A tyrosine sits beside a proline at one edge of this binding site, offering a binder two neighbouring rings to lean against. They belong to the target, an HTH cro/C1-type domain-containing protein, which was paired here with variants of a 63-residue minibinder.

Target sequence: MSMHNPPHPGEFIKATYMDPYGLSCRYLAKQLDVAASTLNRILKGQSGISPEMALRLSKALGRSPESWLAMQQAYDLWIIRKEIRLDDVHKVELSAL

Starting binder: SAREMFREDLRRLRELFERLRREKRERGEGTPETERRIREAYEKAKKDLYYIYFDDPDFESYF

Predicted starting complex, target first:
């Protein structure tokens, strides 16, 4: 179904943690110990979540760093599957010789 | 497993929104409109979380 695409992690942060609690980008960036511009790029979908950011998010908002990274991975795969051409990529036969 | 990770994330998500509901009620802001908005935000987050771990569009039947 066209409506089941995973969200960009920034969209998830905004919808789940910021909007319901009225948290500003400036406040959250301070809690994450990052520049507000760094967080803003993530919230706008212009940057992804690095492993370091996943650790910061895990401490500040909860859930494991692995959960945050899985969210980024799901989004990235969903995007690239629609754009990439794999016609020239071929299966490697991994049988014993 | 993805199922175990989803269950743990879902538990924490539920706790997050239950705390929000309690805090709003304690501040005298527990109106029906506020309760509905919290439920809507929770349901959206749950759906988003499901599709992080599962490639299956059958979200509704999972629950």
């Amino acid at each position: 179904m066209s409506m089941h695409n995973p969200p960009h992690p920034g969209e998830f942060i905004k919808a789940t943690y910021m909007d319901p609690y009225g948290l500003s980008c400036r406040y959250l960036a301070k809690q994450l110990d990052v520049a507000a511009s760094t967080l803003n790029r993530i919230l706008k979908g212009q940057s992804g979540i690095s492993p370091e950011m996943a650790l910061r998010l895990s401490k500040a908002l909860g859930r494991s760093p692995e959960s945050w990274l899985a969210m980024q991975q799901a989004y990235d795969l969903w995007i690239i599957r629609k754009e990439i051409r794999l016609d020239d990529v071929h299966k490697v036969e991994l049988s014993a010789l | 497993s993805a199922r175990e990770m989803f269950r743990e994330d879902l538990r924490r998500l539920r706790e997050l929104f239950e705390r929000l509901r309690r805090e709003k009620r304690e501040r005298g802001e527990g109106t029906p409109e506020t309760e509905r908005r919290i439920r809507e935000a929770y349901e959206k987050a749950k759906k988003d979380l499901y599709y992080i771990y599962f490639d299956d569009p059958d979200f509704e039947s999972y629950f």

Nothing was measured in a lab: every structure and every outcome below was computed.

In the starting model, the binder's first helix ran from the target's Arg63, Glu66 and Ser67 to that pair of rings, Pro20 and Tyr21. Its second helix met target residues including Phe12, Thr16 and Met71. Each candidate carried one substitution and was compared with the reference, the best design up to that point.

L20F put an aromatic ring on the first helix, where the binder's Leu20 rested against the target's Pro20 and Tyr21. The variant showed poorer predicted binding. No reliable bound arrangement emerged, so it is only an inference that the larger, stiffer phenylalanine fitted those rings less well.

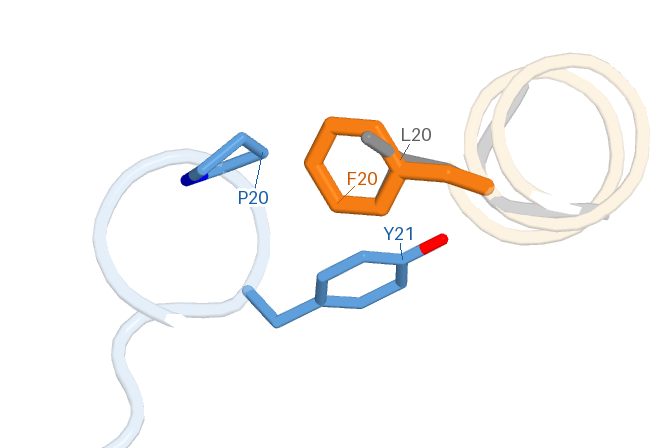
L20F beside the target's Pro20 and Tyr21, with the old side chain in gray, the new one in orange and target residues in blue. Only one of the repeated predictions is pictured each time, with dashes for its possible hydrogen bonds; a bond that most other predictions lack is treated as absent in the text.

L16V shortened the binder's Leu16, which lay against the target's Tyr17 and Tyr21 and made a backbone hydrogen bond to the latter. In the prediction, it appeared to impair binding. The binder could not be placed with confidence. Valine has less reach and favors helices less than leucine, and either difference could have loosened the packing.

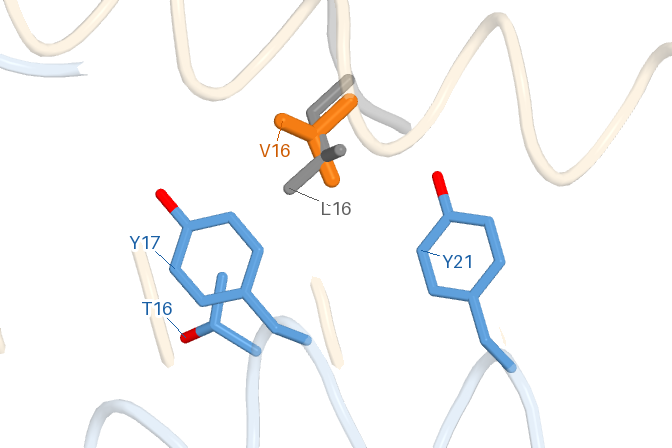
L16V with the target's Thr16, Tyr17 and Tyr21.

I38L moved a side-chain branch in the second helix, where the binder's Ile38 had no consistent contact with the target. For this variant, modelled binding deteriorated. The complex was uncertain, and interface contacts do not explain the loss.

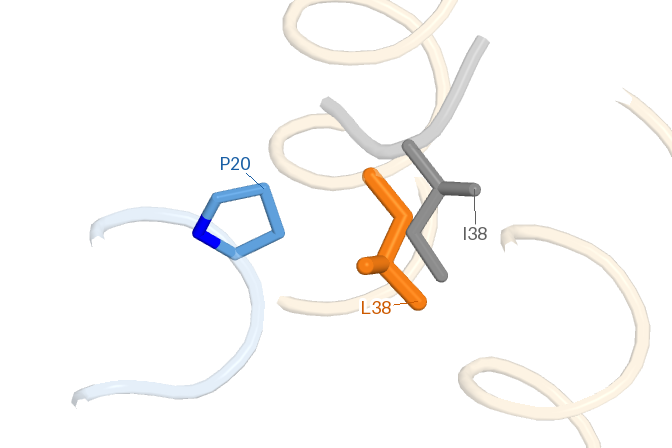
I38L shown with the target's Pro20.

A45M lengthened the binder's Ala45, a second-helix residue whose methyl group touched the target's Thr16. Due to this substitution, the predicted interaction was undermined. There was no dependable structure to inspect, but an alanine already in contact with its partner may leave little room for a long methionine.

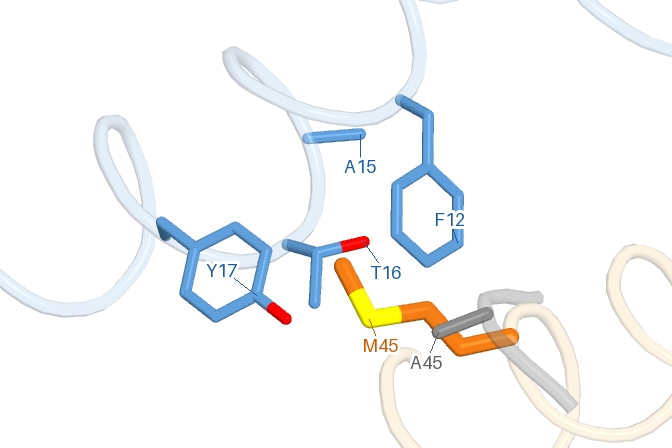
A45M overlaid on the reference pose, with the target's Phe12, Ala15, Thr16 and Tyr17.

I52K introduced a charge farther along that helix, where the binder's Ile52 met the target's Ala70 and Met71. The variant showed weaker computed binding and no well-defined position on the target. Both partners are nonpolar, so they would probably offer lysine little compensation for the water it had to shed.

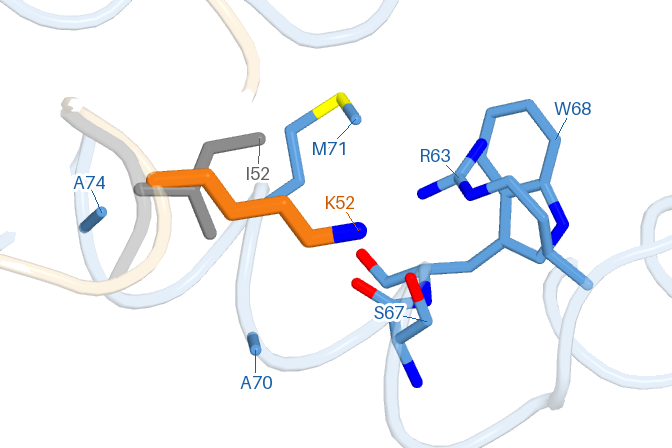
I52K overlaid on the reference pose, with target residues including Ala70, Met71 and Ala74.

K24T replaced the binder's Lys24, a first-helix residue that only grazed the target's Pro20. It appeared to impair predicted binding, leaving the docking uncertain. So faint a contact explains little, although threonine, which branches close to the backbone, may have suited the helix less well.

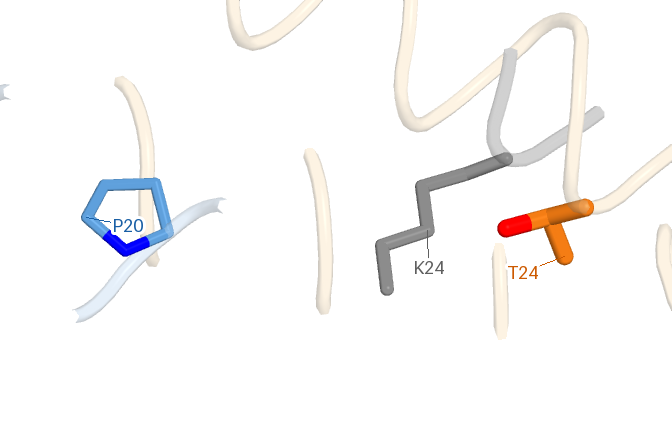
K24T near the target's Pro20.

R12E reversed the charge of the binder's Arg12, which lay on the first helix against the target's Arg63. For this variant, binding was predicted to improve, and it became the reference. The new Glu12 formed a hydrogen bond to the backbone of Arg63. The likely benefit was twofold: two positive side chains no longer pressed together, and the binder gained a well-placed hydrogen bond acceptor.

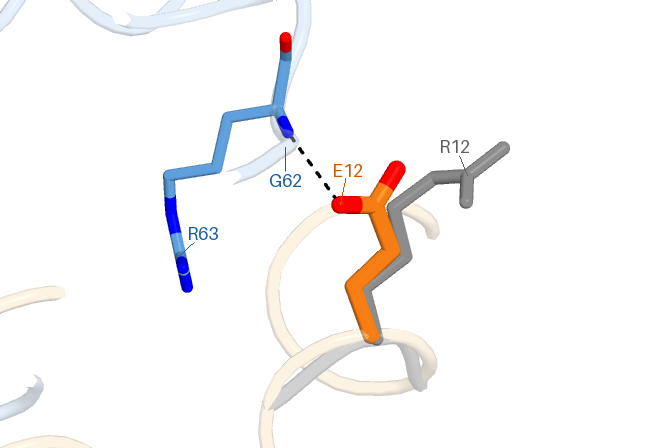
R12E with the target's Gly62 and Arg63.

A45Q, made with Glu12 in place, put a polar amide where the binder's Ala45 touched the target's Thr16. The substitution undermined the modelled interaction. Gln45 did hydrogen bond to Thr16 and reach the target's Ala15, while the binder's Leu16 and Ile52 picked up Thr16 and Pro7, respectively. However, the binder's Phe17 lost the target's Thr16, and its Asp48 lost Phe12. Making room for glutamine seemingly cost more than the new contacts repaid.

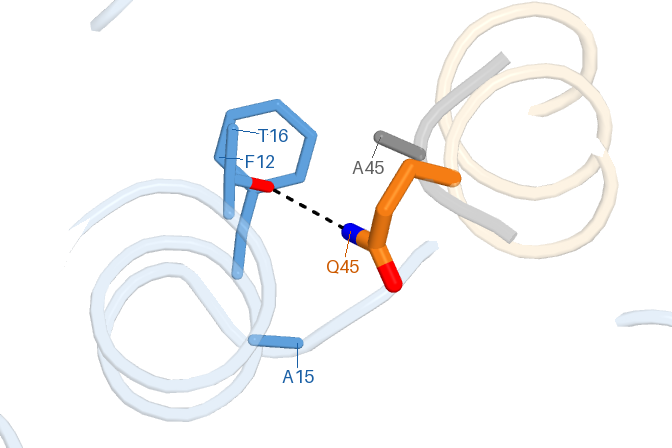
A45Q among the target's Phe12, Ala15 and Thr16.

E12K returned a positive charge to the spot where the binder's Glu12 hydrogen bonded to the backbone of the target's Arg63. The variant showed poorer binding in the prediction. Lys12 merely brushed Arg63 and Ser64. Elsewhere, the binder's Met5 left the target's Glu66, and its Asp48 came close to the similarly charged Glu11. With both arginine and lysine ranking below glutamate, charge was probably what mattered here.

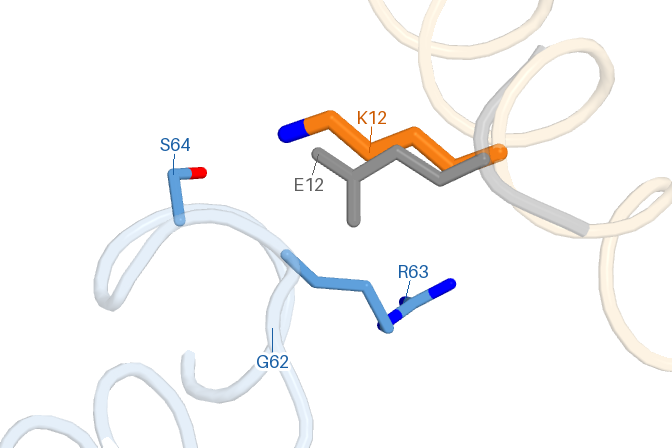
E12K with the target's Gly62, Arg63 and Ser64.

A45R placed a long, charged side chain at the contact between the binder's Ala45 and the target's Thr16. It appeared to impair computed binding. Arg45 lay against Ala15 and Thr16, and the binder's Leu16 also reached Thr16, but its Phe17 lost both Thr16 and Pro20. Three chemically different replacements had now fallen short of alanine, which suggested a limit on size.

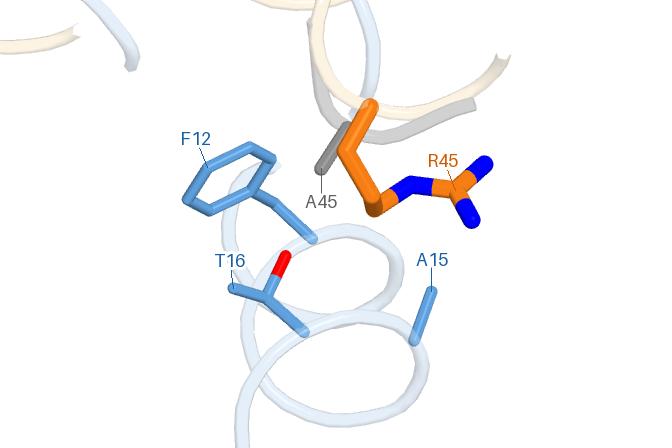
A45R with the target's Phe12, Ala15 and Thr16.

A41Y enlarged the binder's Ala41, one turn earlier in the second helix and only just within reach of the target's Ala15 and Pro20. For this variant, predicted binding improved, and the substitution joined R12E in the reference. Tyr41 settled against the target's Asp19 and Pro20. Aromatic rings often pair well with proline, and this alanine, unlike Ala45, apparently had empty space beside it to fill.

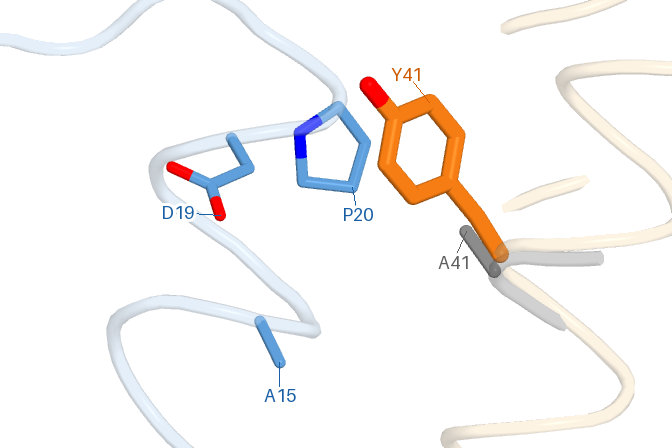
A41Y with the target's Ala15, Asp19 and Pro20.

D48P replaced the binder's Asp48, which rested against the target's Pro7 and Phe12. Due to this change, the computed interaction was severely undermined, and no trustworthy complex emerged. Proline lacks the backbone amide hydrogen that helical hydrogen bonding requires, so it probably distorted the second helix in a stretch rich in target contacts.

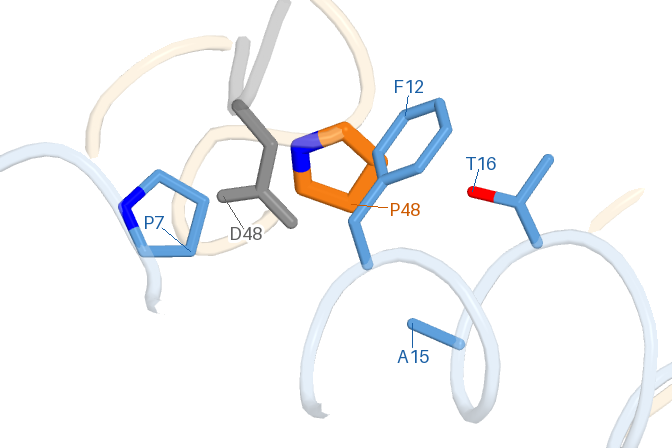
D48P with the target's Pro7, Phe12, Ala15 and Thr16.

R19I put a hydrophobic residue in place of the binder's Arg19, which skimmed the target's Tyr21 from the first helix. The variant showed far poorer predicted binding and could not be positioned reliably. That marginal contact does not account for so large a drop.

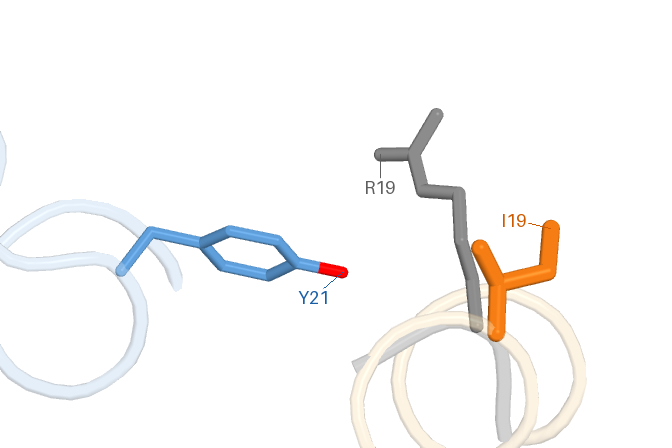
R19I overlaid on the reference pose, near the target's Tyr21.

R19V tried a smaller hydrophobic residue at the same light contact with the target's Tyr21. It appeared to impair modelled binding greatly, again without a clear bound arrangement. Isoleucine and valine are both uncharged and branched next to the backbone, so Arg19 may have mattered through its charge or its support of the helix.

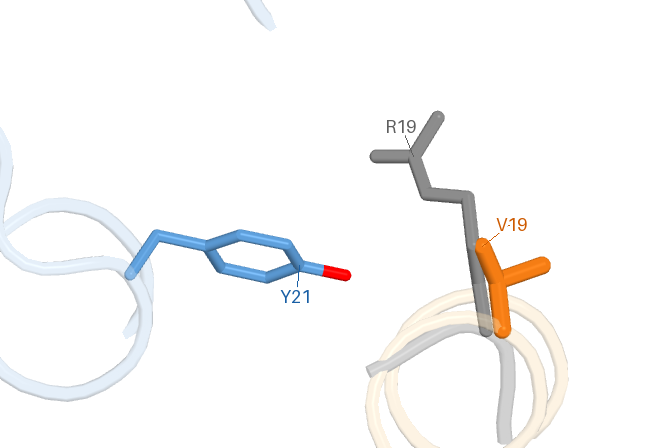
R19V overlaid on the reference pose, near the target's Tyr21.

K47Y added a ring to the second helix at the binder's Lys47, which had no lasting contact with the target. For this variant, expected binding deteriorated sharply. The placement was unreliable and the contacts offer no explanation, though the lysine may have served the binder's own structure.

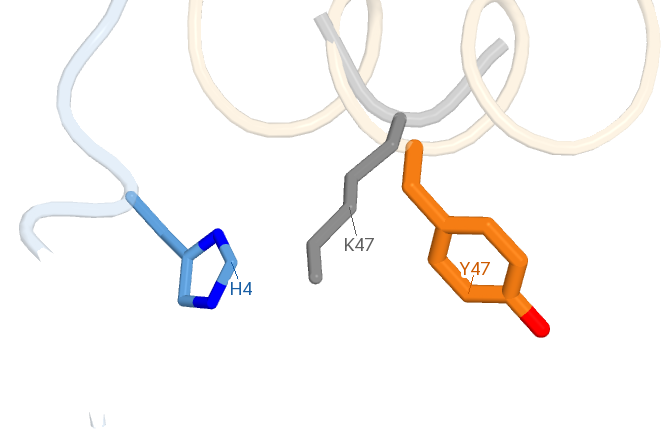
K47Y overlaid on the reference pose, with the target's His4.

I52T made the binder's Ile52 smaller and more polar, at a position that in this reference touched the target's Met71. The substitution reinforced the predicted interaction and was carried forward with R12E and A41Y. Thr52 kept the Met71 contact. The binder's Lys44 regained a salt bridge to the target's Glu11, seen in the starting model, while its Glu12 stopped packing against Arg63. A compact, uncharged residue may have let the helix settle better than isoleucine or lysine did.

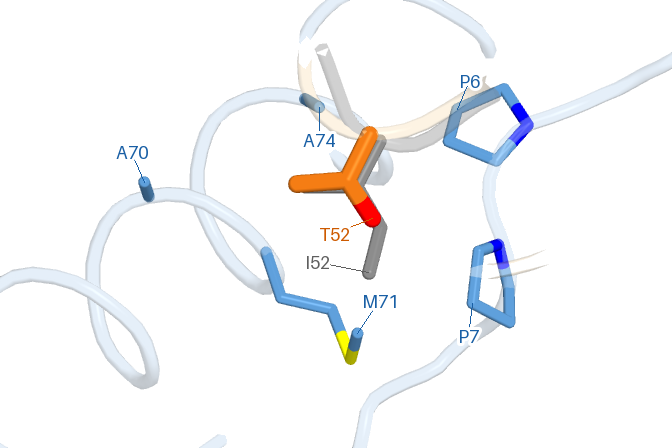
I52T with the target's Pro6, Pro7, Ala70, Met71 and Ala74.

E23R reversed the charge of the binder's Glu23, a first-helix residue at the fringe of the target's Tyr21. The variant showed essentially unchanged predicted binding and was not kept. Arg23 did lie against Tyr21, but the contact perhaps only offset the cost of restraining a flexible side chain.

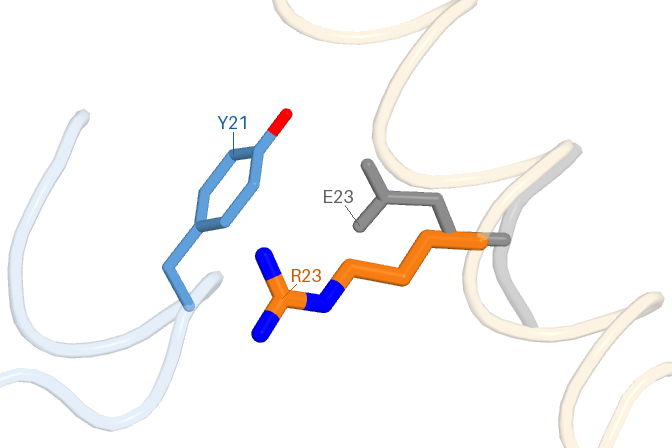
E23R beside the target's Tyr21.

L20W enlarged the binder's Leu20, which touched the target's Pro20 and Tyr21 and by now also made a backbone hydrogen bond to Tyr21. It appeared to impair computed binding severely. Trp20 still met both rings, but the hydrogen bond was gone. Although the binder's Tyr41 gained the target's Ala15, its Phe17 lost Pro20 and its Ala45 lost Thr16. Together with L20F, this suggested that aromatic bulk here pushed the surrounding interface out of place.

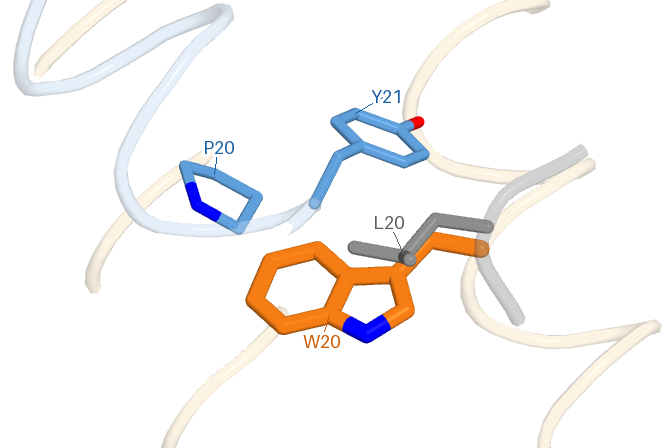
L20W with the target's Pro20 and Tyr21.

The best design overall was R12E+A41Y+I52T, which ranked far above the start and had a confidently predicted interface.

Final binder: SAREMFREDLRELRELFERLRREKRERGEGTPETERRIREYYEKAKKDLYYTYFDDPDFESYF

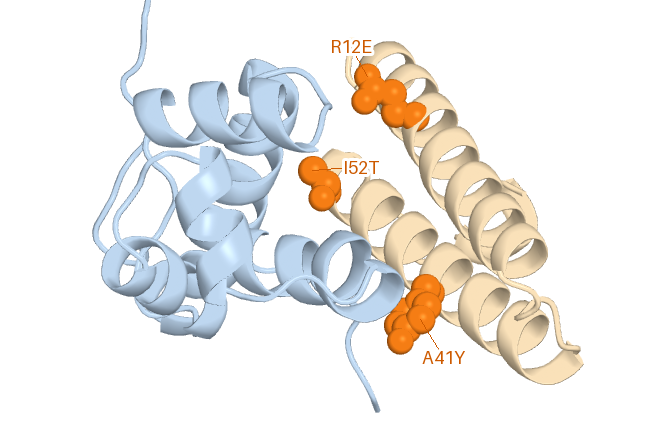
The whole final complex, with the target in pale blue, the binder in pale orange and the side chains of R12E+A41Y+I52T as orange spheres.

Against this target, the predictions favored a binder that surrounded Pro20 and Tyr21 with closely fitted side chains: leucines at binder positions 16 and 20, phenylalanine at 17 and tyrosine at 41. Near the target's Arg63 they favored acidic residues, with the binder's Asp9 forming a salt bridge and its Glu12 bonding to the backbone. Binder position 45 did best as alanine against Thr16, and position 52 as a compact, uncharged threonine against Met71.

Other contacts completed the modelled interface, though, like those of Asp9 and Phe17, they were never tested by substitution. The binder's Met5 lay against Glu66 and Ser67, its Tyr53 hydrogen bonded to Ser67, its Lys44 paired with Glu11, and its Leu49 and Tyr51 met Phe12 and His4, respectively.

On the binder, the predictions disfavored positive charge at 12 or 52, aromatic bulk at 20, longer side chains at 45, valine at 16 and proline at 48. They also favored keeping Arg19, Lys24, Ile38 and Lys47 over the replacements tried, even though those residues had little or no contact with the target.